# Antibody Fv replacements against SUMO1

The binder covered an acidic surface of small ubiquitin-related modifier 1 (SUMO1), where a β-strand near the C-terminus runs beside loops rich in glutamate and aspartate. All structures and outcomes here were predicted by a model, and none was checked by experiment.

Target sequence: MSDTETKPSSDGGEKKDGEYIKLKVIGQDNSEIHFKVKMTTHLKKLKESYSQRQGVPVNSLRFLFEGQRITDNLTPKELGMEDEDVIEVYQEQTGGCRND

Starting Fv: VH: QVQLVESGGGVVRPGRSLRLSCAASGFTLSDYAMNWVRQAPGKGLEWVAYIRARGFLKYYRDSVKGRFTISRDDSKNTLYLQMNSLRTEDTAVYYCARGMPLAGGGGSRRGPLEVWGLGTTVTVSS VL: DIVMTQSPLSLSVTPGEPASISCRSSQSVVRSNGITYLDWYLQKPGHSPQLLIYLASNRASGVPDRFSGSGSGTEYTLKISRVEAEDVGVYYCMQYKRSTSTFGQGTKLEIK

The predicted pose of the binder on its target:
Amino acid sequence: MSDTETKPSSDGGEKKDGEYIKLKVIGQDNSEIHFKVKMTTHLKKLKESYSQRQGVPVNSLRFLFEGQRITDNLTPKELGMEDEDVIEVYQEQTGGCRND
Amino acid sequence: QVQLVESGGGVVRPGRSLRLSCAASGFTLSDYAMNWVRQAPGKGLEWVAYIRARGFLKYYRDSVKGRFTISRDDSKNTLYLQMNSLRTEDTAVYYCARGMPLAGGGGSRRGPLEVWGLGTTVTVSS
Amino acid sequence: DIVMTQSPLSLSVTPGEPASISCRSSQSVVRSNGITYLDWYLQKPGHSPQLLIYLASNRASGVPDRFSGSGSGTEYTLKISRVEAEDVGVYYCMQYKRSTSTFGQGTKLEIK
């Protein structure tokens, strides 16, 4: 599976299906990790890689793009993402009511 | 009536710190994205910082990143800008501004700056 | 950062005549969802800025219909069909397509 990778990003211009874009993943502590992903690749691996780097289970986190939860099968193309877009990461609420 | 009132400006020497406050009335501050915008004497507007509605996501212009911190205190309905390691080029009137909610939820998307405060003046000089 | 360039930087207009201010961006301010993240602001002398036009073409509440915004891609225009004395001030475009916002340098409008 051609997934998240560290690769040079392209500046400006339209992104085609097979091209990579850089996504910035920002946690509640303002930590920032960058990922390069294809426009058509499911974002599952990005979520797993981020969670592994943070030392937590992936299901303990929720990943949002402009308020929309990123489920494993969504792609950057389906979400309308572009180069330099930001994914926000929040803790899943445990033992109580969920609150968004 | 919706209102934003900044305070905390003053005259300080380079390298010092100031904390600006923006008191909000007529609305719940945490329901809106909030921004700081500054204007140097005789110059144009310059966006400084942003904080999302109901969350902690923050953005800064490059020239202040690492020196300035935007924050809010929901119990006081007040937005803050902590300005450390001040430089002469930080001299400006500082405005707080409320972002207009756009379609969609969550408040993560930046919005138009629909409500502005009166500004507070920061002067950094030797 | 996306650089915003306004022209002209200053103009003098006879009351009742039209005015046009342009704003060019170094990159498109339109996202793939078709939405244009560009606003126009007016700062009257001695006052805080106020929102005039948002998302390229929408008038903010209370803004007279003599103000209109248009444009696409990297080029945007604010038009005032008949300038009035109250329109004096400095006009700014601002983009907010991504994480940072940037203003144009401003256009000062004066009455002849």

Numbering is sequential along each chain, and binder residues are marked VH or VL. At the start, CDR-H2 met the strand: VH R52 formed a salt bridge with target E88 and a hydrogen bond to Y90, while VH L57 lay against V86 and E88. In CDR-H3, VH R109 paired with target E66. VL R31 and VL K97 paired with target D85 and E82, respectively, and VL S32 hydrogen-bonded to G80 and E82. Each candidate was built on and compared with the current lead, initially this Fv.

## VH G107->N and VH S108->L

Replacing VH G107->N and VH S108->L in CDR-H3 made no clear difference in silico. VH position 107 had no lasting contact as either glycine or asparagine. VH S108 had grazed target E66, G67 and E88, and the leucine found no stable partner, so little seemed to be lost or gained. Neither replacement was kept.

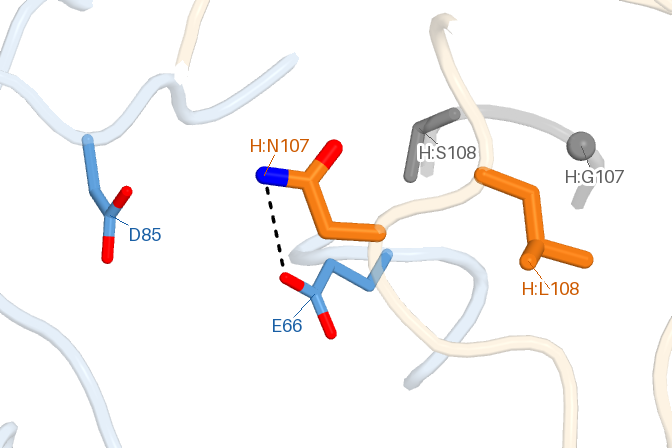
VH G107->N and VH S108->L with target E66 and D85, showing old side chains in gray, new ones in orange and target residues in blue. The close-ups each come from a single predicted structure, whose polar contacts are dashed; some don't hold up in repeat predictions, and the text doesn't count them.

## VH G105->N

The calculation was indifferent to VH G105->N. This CDR-H3 glycine had only brushed target E66 and G67, and the asparagine's amide made no persistent contact. Those marginal contacts apparently contributed little, and the current lead stayed unchanged.

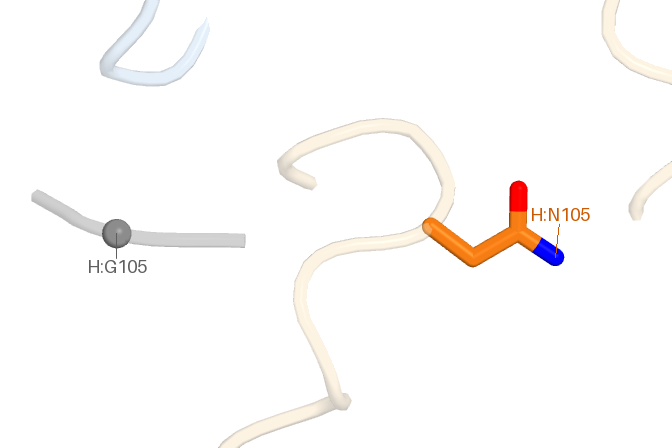
VH G105->N, with no target residue near enough to draw.

## VL R31->K and VL K97->S

The candidate carrying VL R31->K and VL K97->S underperformed in silico and was dropped. VL R31 in CDR-L1 had formed a salt bridge with target D85, as had VL K97 in CDR-L3 with E82. The variant could not be placed reliably, leaving its contacts unknown. Serine removes a positive charge, while lysine keeps arginine's charge but lacks its broad hydrogen-bonding group. Either change could have been responsible.

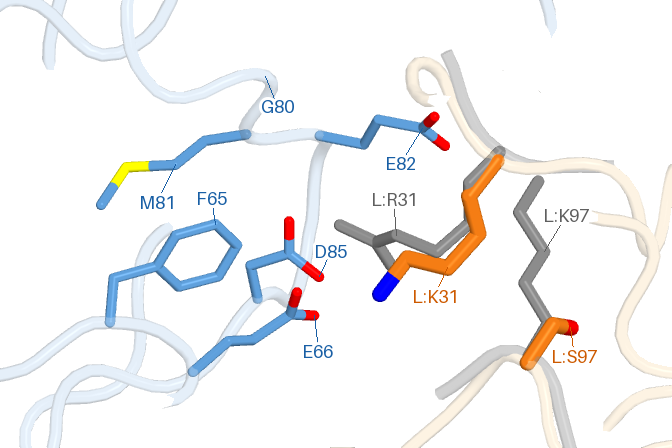
VL R31->K and VL K97->S laid onto the earlier pose, with target residues including E82 and D85.

## VL R31->N and VL R98->I

With VL R31->N and VL R98->I, the Fv was less likely to bind, by the model, and the pair was discarded. VL R31 had paired with target D85, whereas VL R98 in CDR-L3 had only skimmed E82 and D83. No dependable binding geometry emerged. Removing positive charge beside this acidic loop was a plausible cause, though the replacements could not be judged separately.

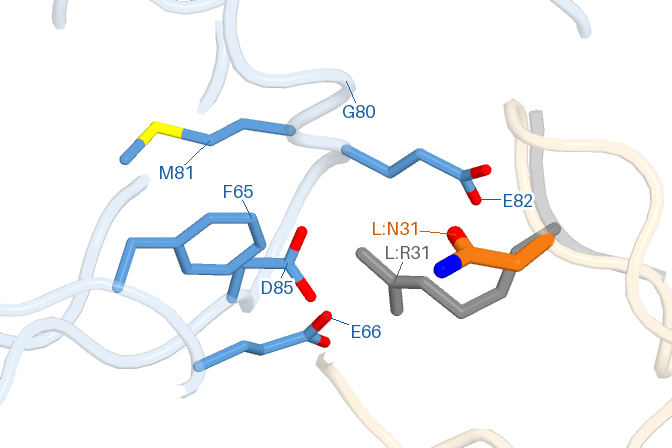
VL R31->N laid onto the earlier pose, with target residues including G80, E82 and D85.

## VH G105->T and VL K97->N

The calculation disfavored VH G105->T combined with VL K97->N, so the starting Fv remained the current lead. The glycine had lightly touched target E66 and G67, and the lysine had bridged to E82. The variant's placement was uncertain. Neutral asparagine cannot sustain a salt bridge, which may explain the decline, but a β-branched threonine might also have restricted CDR-H3.

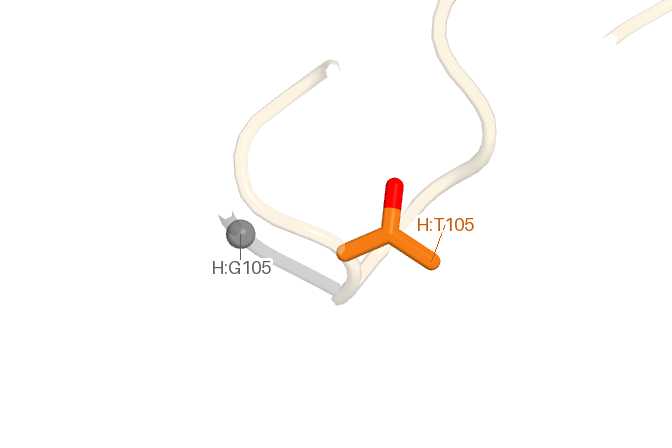
VH G105->T laid onto the earlier pose, with no target residue close enough to show.

## VH G106->Q and VH S108->V

Together, VH G106->Q and VH S108->V outperformed the current lead in silico and were carried forward. VH G106 had lacked a steady partner, but the glutamine rested against target G67. The valine packed against E66, where serine had made only glancing contact. The added side-chain surface probably fitted CDR-H3 more closely to this target loop, although neither replacement could be credited alone.

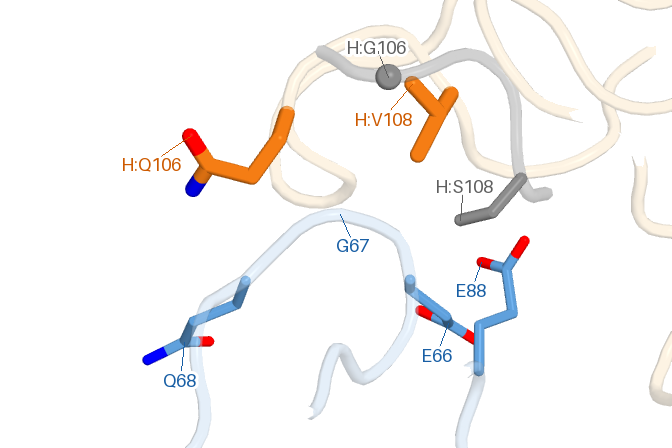
VH G106->Q and VH S108->V with target E66, G67, Q68 and E88.

## VL S32->A

VL S32->A left the Fv about as likely to bind, by the model, and was not adopted. Removing this CDR-L1 hydroxyl cost the hydrogen bond to the backbone of target G80. The alanine kept its own backbone hydrogen bond to E82 and packed against that residue, while VH F56 gained contact with target E88. These gains may have offset the loss.

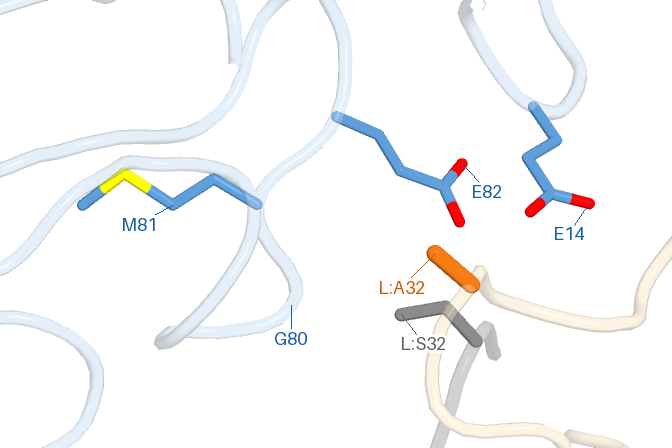
VL S32->A with target E14, G80, M81 and E82.

## VH R52->K and VL R31->Y

The combination of VH R52->K and VL R31->Y was disfavored by the calculation and set aside. VH R52 had packed and paired with target E88. VL R31 had bridged to D85, leaned on E82 and hydrogen-bonded to the G80 backbone. The new complex was too uncertain to interpret. Because lysine preserves charge whereas tyrosine substitutes a bulky neutral ring, the VL replacement seemed the likelier cause.

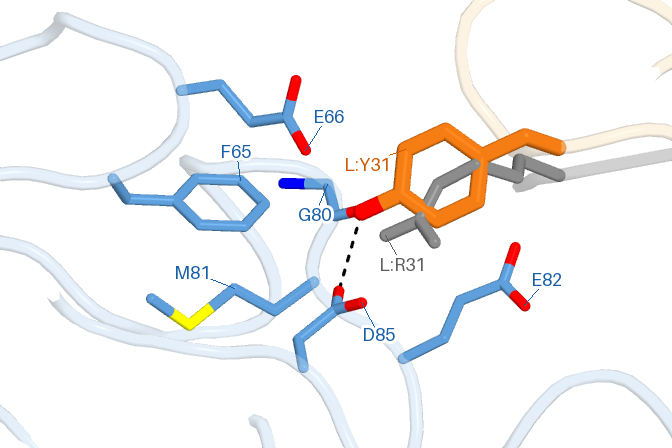
VL R31->Y with target residues including F65, G80, E82 and D85.

## VH R52->K and VL S32->Q

Pairing VH R52->K with VL S32->Q roughly matched the current lead in silico, and neither was retained. Lysine reproduced arginine's packing and salt bridge at target E88. Glutamine traded serine's hydrogen bond to the G80 backbone for packing against G80 and E82, and kept its backbone bond to E82. VH F56 again reached E88. The tolerance of lysine here further suggested that VL Y31 had hurt the preceding candidate.

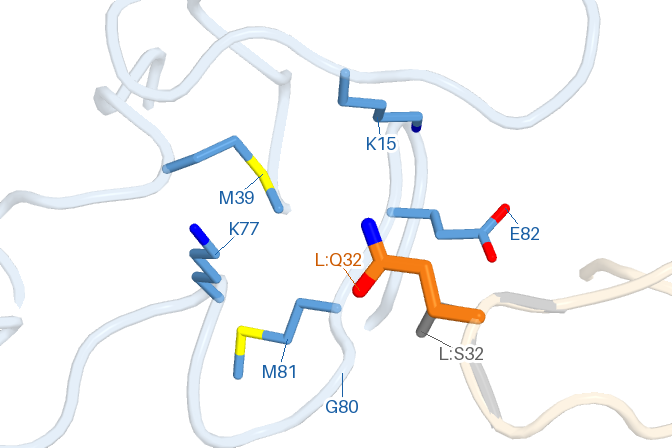
VL S32->Q with target residues including K77, G80 and E82, the old binder overlaid on the new pose.

## VH R52->N

The single replacement VH R52->N made the Fv more likely to bind, by the model, and entered the current lead. Asparagine hydrogen-bonded to target E88 in place of arginine's packing and salt bridge, and the binder shifted. VH R54 now met target Y90, VH F56 met E88, and VL R31 lay against G80 instead of E82. VH Y59 left V86, and VL S32 lost its backbone bond to E82.

The shorter side chain may have let neighboring CDR-H2 residues settle onto the strand. Even on an acidic surface, a salt bridge was not always the preferred contact.

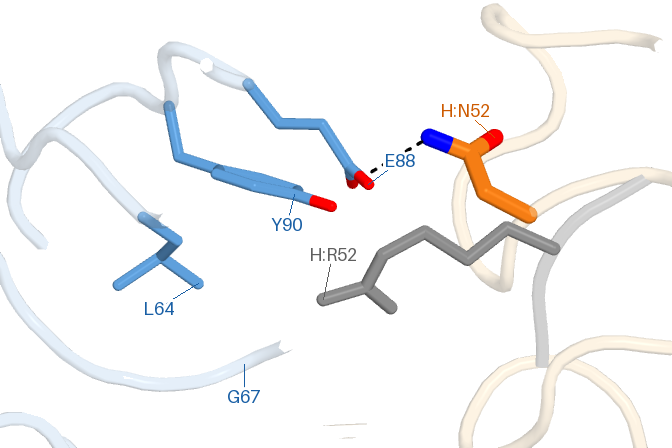
VH R52->N with target L64, G67, E88 and Y90.

## VH N52->L and VL R31->T

VH N52->L with VL R31->T underperformed by a wide margin in silico and was not kept. The model found no trustworthy arrangement for the complex. Leucine cannot supply asparagine's hydrogen bond to target E88. Threonine lacks the charge and reach with which arginine had engaged D85 and G80. Disrupting both chains' polar contacts could account for the large drop, but the share of each was unknown.

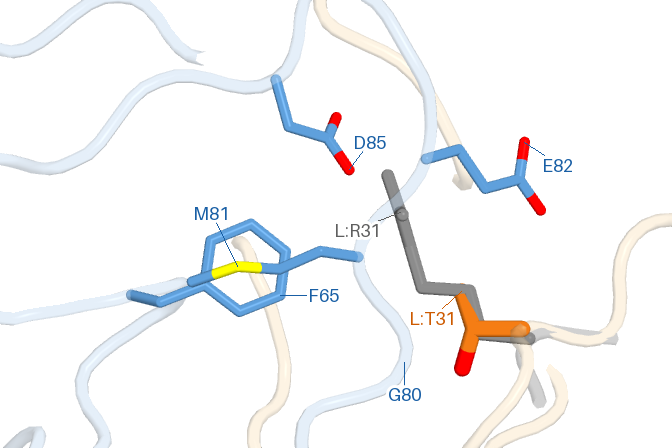
VL R31->T laid onto the earlier pose, with target F65, G80, M81, E82 and D85.

## VH N52->R and VL N33->G

The reversion VH N52->R, made alongside VL N33->G, was disfavored by the calculation and discarded. Arginine restored the packing and salt bridge at target E88. In CDR-L1, glycine lost asparagine's hydrogen bond to the L79 backbone and its packing against L79 and G80.

As the binder moved, VH R54 left target Y90. VL R31 packed against E82 instead of G80, and VL S32 exchanged a hydrogen bond to the K77 backbone for its earlier one to E82. Undoing a favorable replacement probably contributed, and the lost VL N33 contacts may have added to the cost.

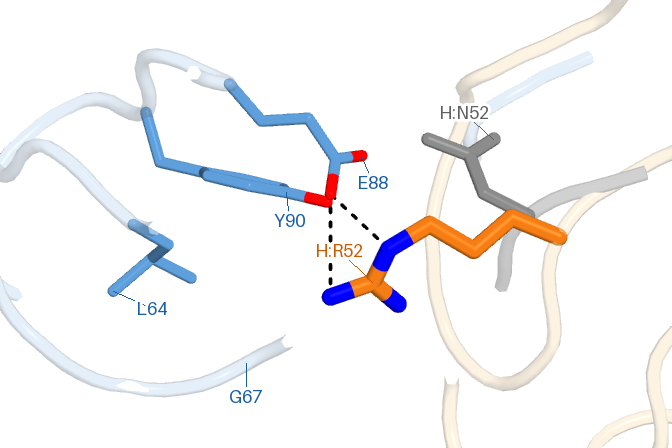
VH N52->R with target L64, G67, E88 and Y90.

## VH V108->L and VL R31->L

By the model, the candidate with VH V108->L and VL R31->L was far less likely to bind, and the current lead stood. VH V108 had by then only grazed target E66 and G67, and its replacement packed against L64 and Y90 in a shifted complex. VL L31 retained none of arginine's contacts with G80 and D85.

VL N33 also lost its hold on target L79, VL S32 switched its hydrogen bond from the K77 backbone to that of L79, and VL R98 gained contacts with G80 and E82. The new contacts apparently could not compensate for the disruption in CDR-L1, although neither replacement was isolated.

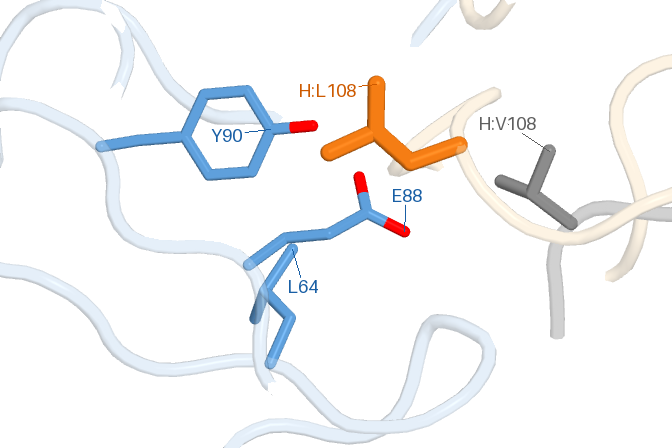
VH V108->L with target L64, E88 and Y90, the old binder overlaid on the new pose.

## VL Y37->T

The calculation strongly disfavored VL Y37->T, so tyrosine was retained. This CDR-L1 residue had scarcely reached target E66, yet the threonine variant had no reliable placement. Direct contacts did not explain so large an effect. The aromatic ring may have supported the surrounding binding loops.

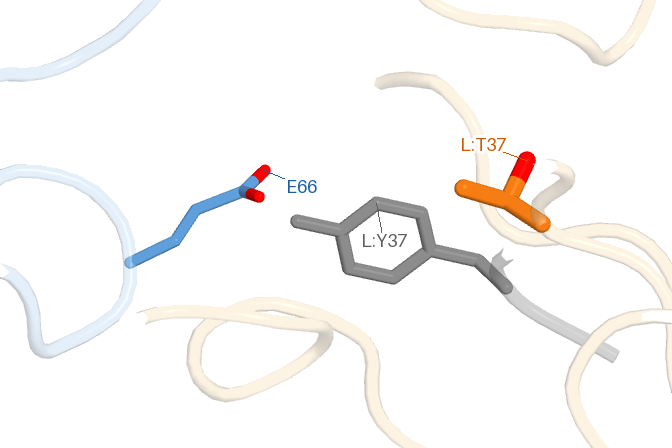
VL Y37->T with target E66.

## VH G107->Y

VH G107->Y outperformed the current lead in silico and was carried forward. The glycine had brushed target G67, while the tyrosine made no lasting contact in the repositioned complex. The contacts therefore left the gain unexplained. An effect on CDR-H3 shape was possible, but simply removing glycine might not suffice, since asparagine here had brought no gain in an earlier paired candidate.

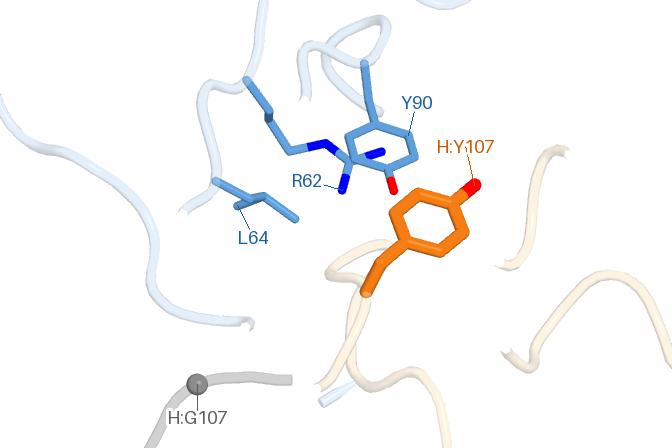
VH G107->Y with target R62, L64 and Y90, the old binder overlaid on the new pose.

## VH R54->G and VH G105->N

The calculation favored VH R54->G together with VH G105->N, and both were kept. In CDR-H2, arginine had lain against target Q28 and Y90, whereas glycine only skimmed Y90. VH N105 gained a faint contact with G67 where glycine had no steady one.

These contacts did not readily explain the improvement. Removing arginine may have made room for nearby VH F56. VH G105->N alone had been neutral, but in a different lead, so its contribution here remained open.

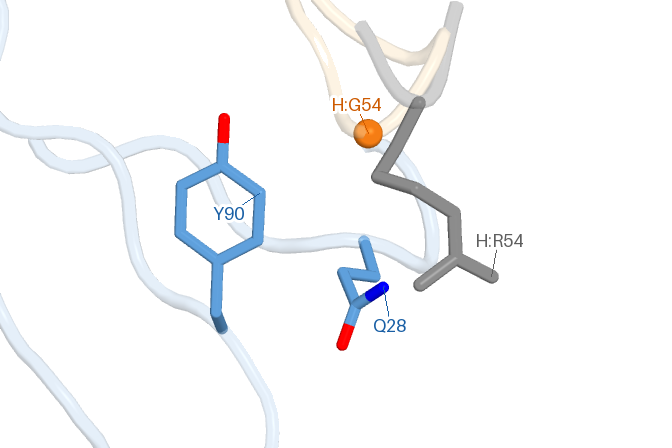
VH R54->G with target Q28 and Y90.

## The resulting design

The last candidate was the best overall and far outperformed the starting Fv in silico, with a confidently predicted interface. It carried the VH replacements R52->N, R54->G, G105->N, G106->Q, G107->Y and S108->V, while VL was unchanged.

Final Fv: VH: QVQLVESGGGVVRPGRSLRLSCAASGFTLSDYAMNWVRQAPGKGLEWVAYINAGGFLKYYRDSVKGRFTISRDDSKNTLYLQMNSLRTEDTAVYYCARGMPLAGNQYVRRGPLEVWGLGTTVTVSS VL: DIVMTQSPLSLSVTPGEPASISCRSSQSVVRSNGITYLDWYLQKPGHSPQLLIYLASNRASGVPDRFSGSGSGTEYTLKISRVEAEDVGVYYCMQYKRSTSTFGQGTKLEIK

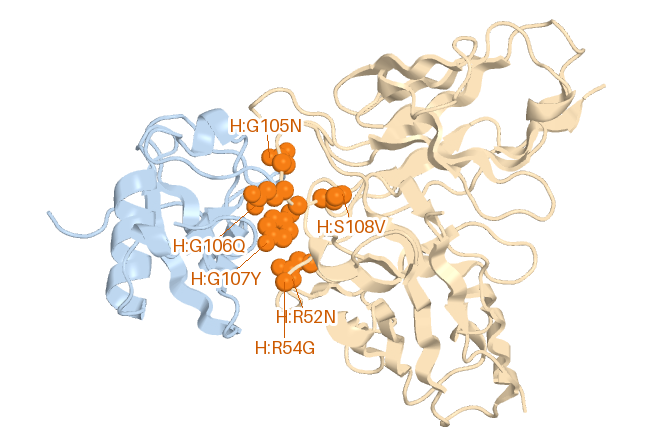
The final complex, with the target in pale blue, the binder in pale orange and side chains that differ from the start as orange spheres.

## What the predictions favored on SUMO1

Against the acidic loops, the predictions favored long, positively charged side chains: VL R31 at target D85, VL K97 and VL R98 at E82, and VH R109 and VH R110 at E66. VL N33 supplied an amide for the target L79 backbone.

Against the strands, they favored a compact polar residue beside hydrophobic ones. VH N52 hydrogen-bonded to target E88 and Y90, VH L57 covered V86 and E88, and the ring of VH F56 spread across I26, G27, Q28, E88 and Y90. Tyrosine was preferred at VL 37 and VH 107 despite little direct contact. VH Q106 with VH V108, and VH G54 with VH N105, were favored as pairs, while VL 32 tolerated alanine or glutamine.

The predictions argued against shrinking VL Y37 to threonine or restoring arginine at VH 52. They also disfavored every candidate that replaced VL R31, VL N33, VL K97 or VL R98, although those replacements always came with another change.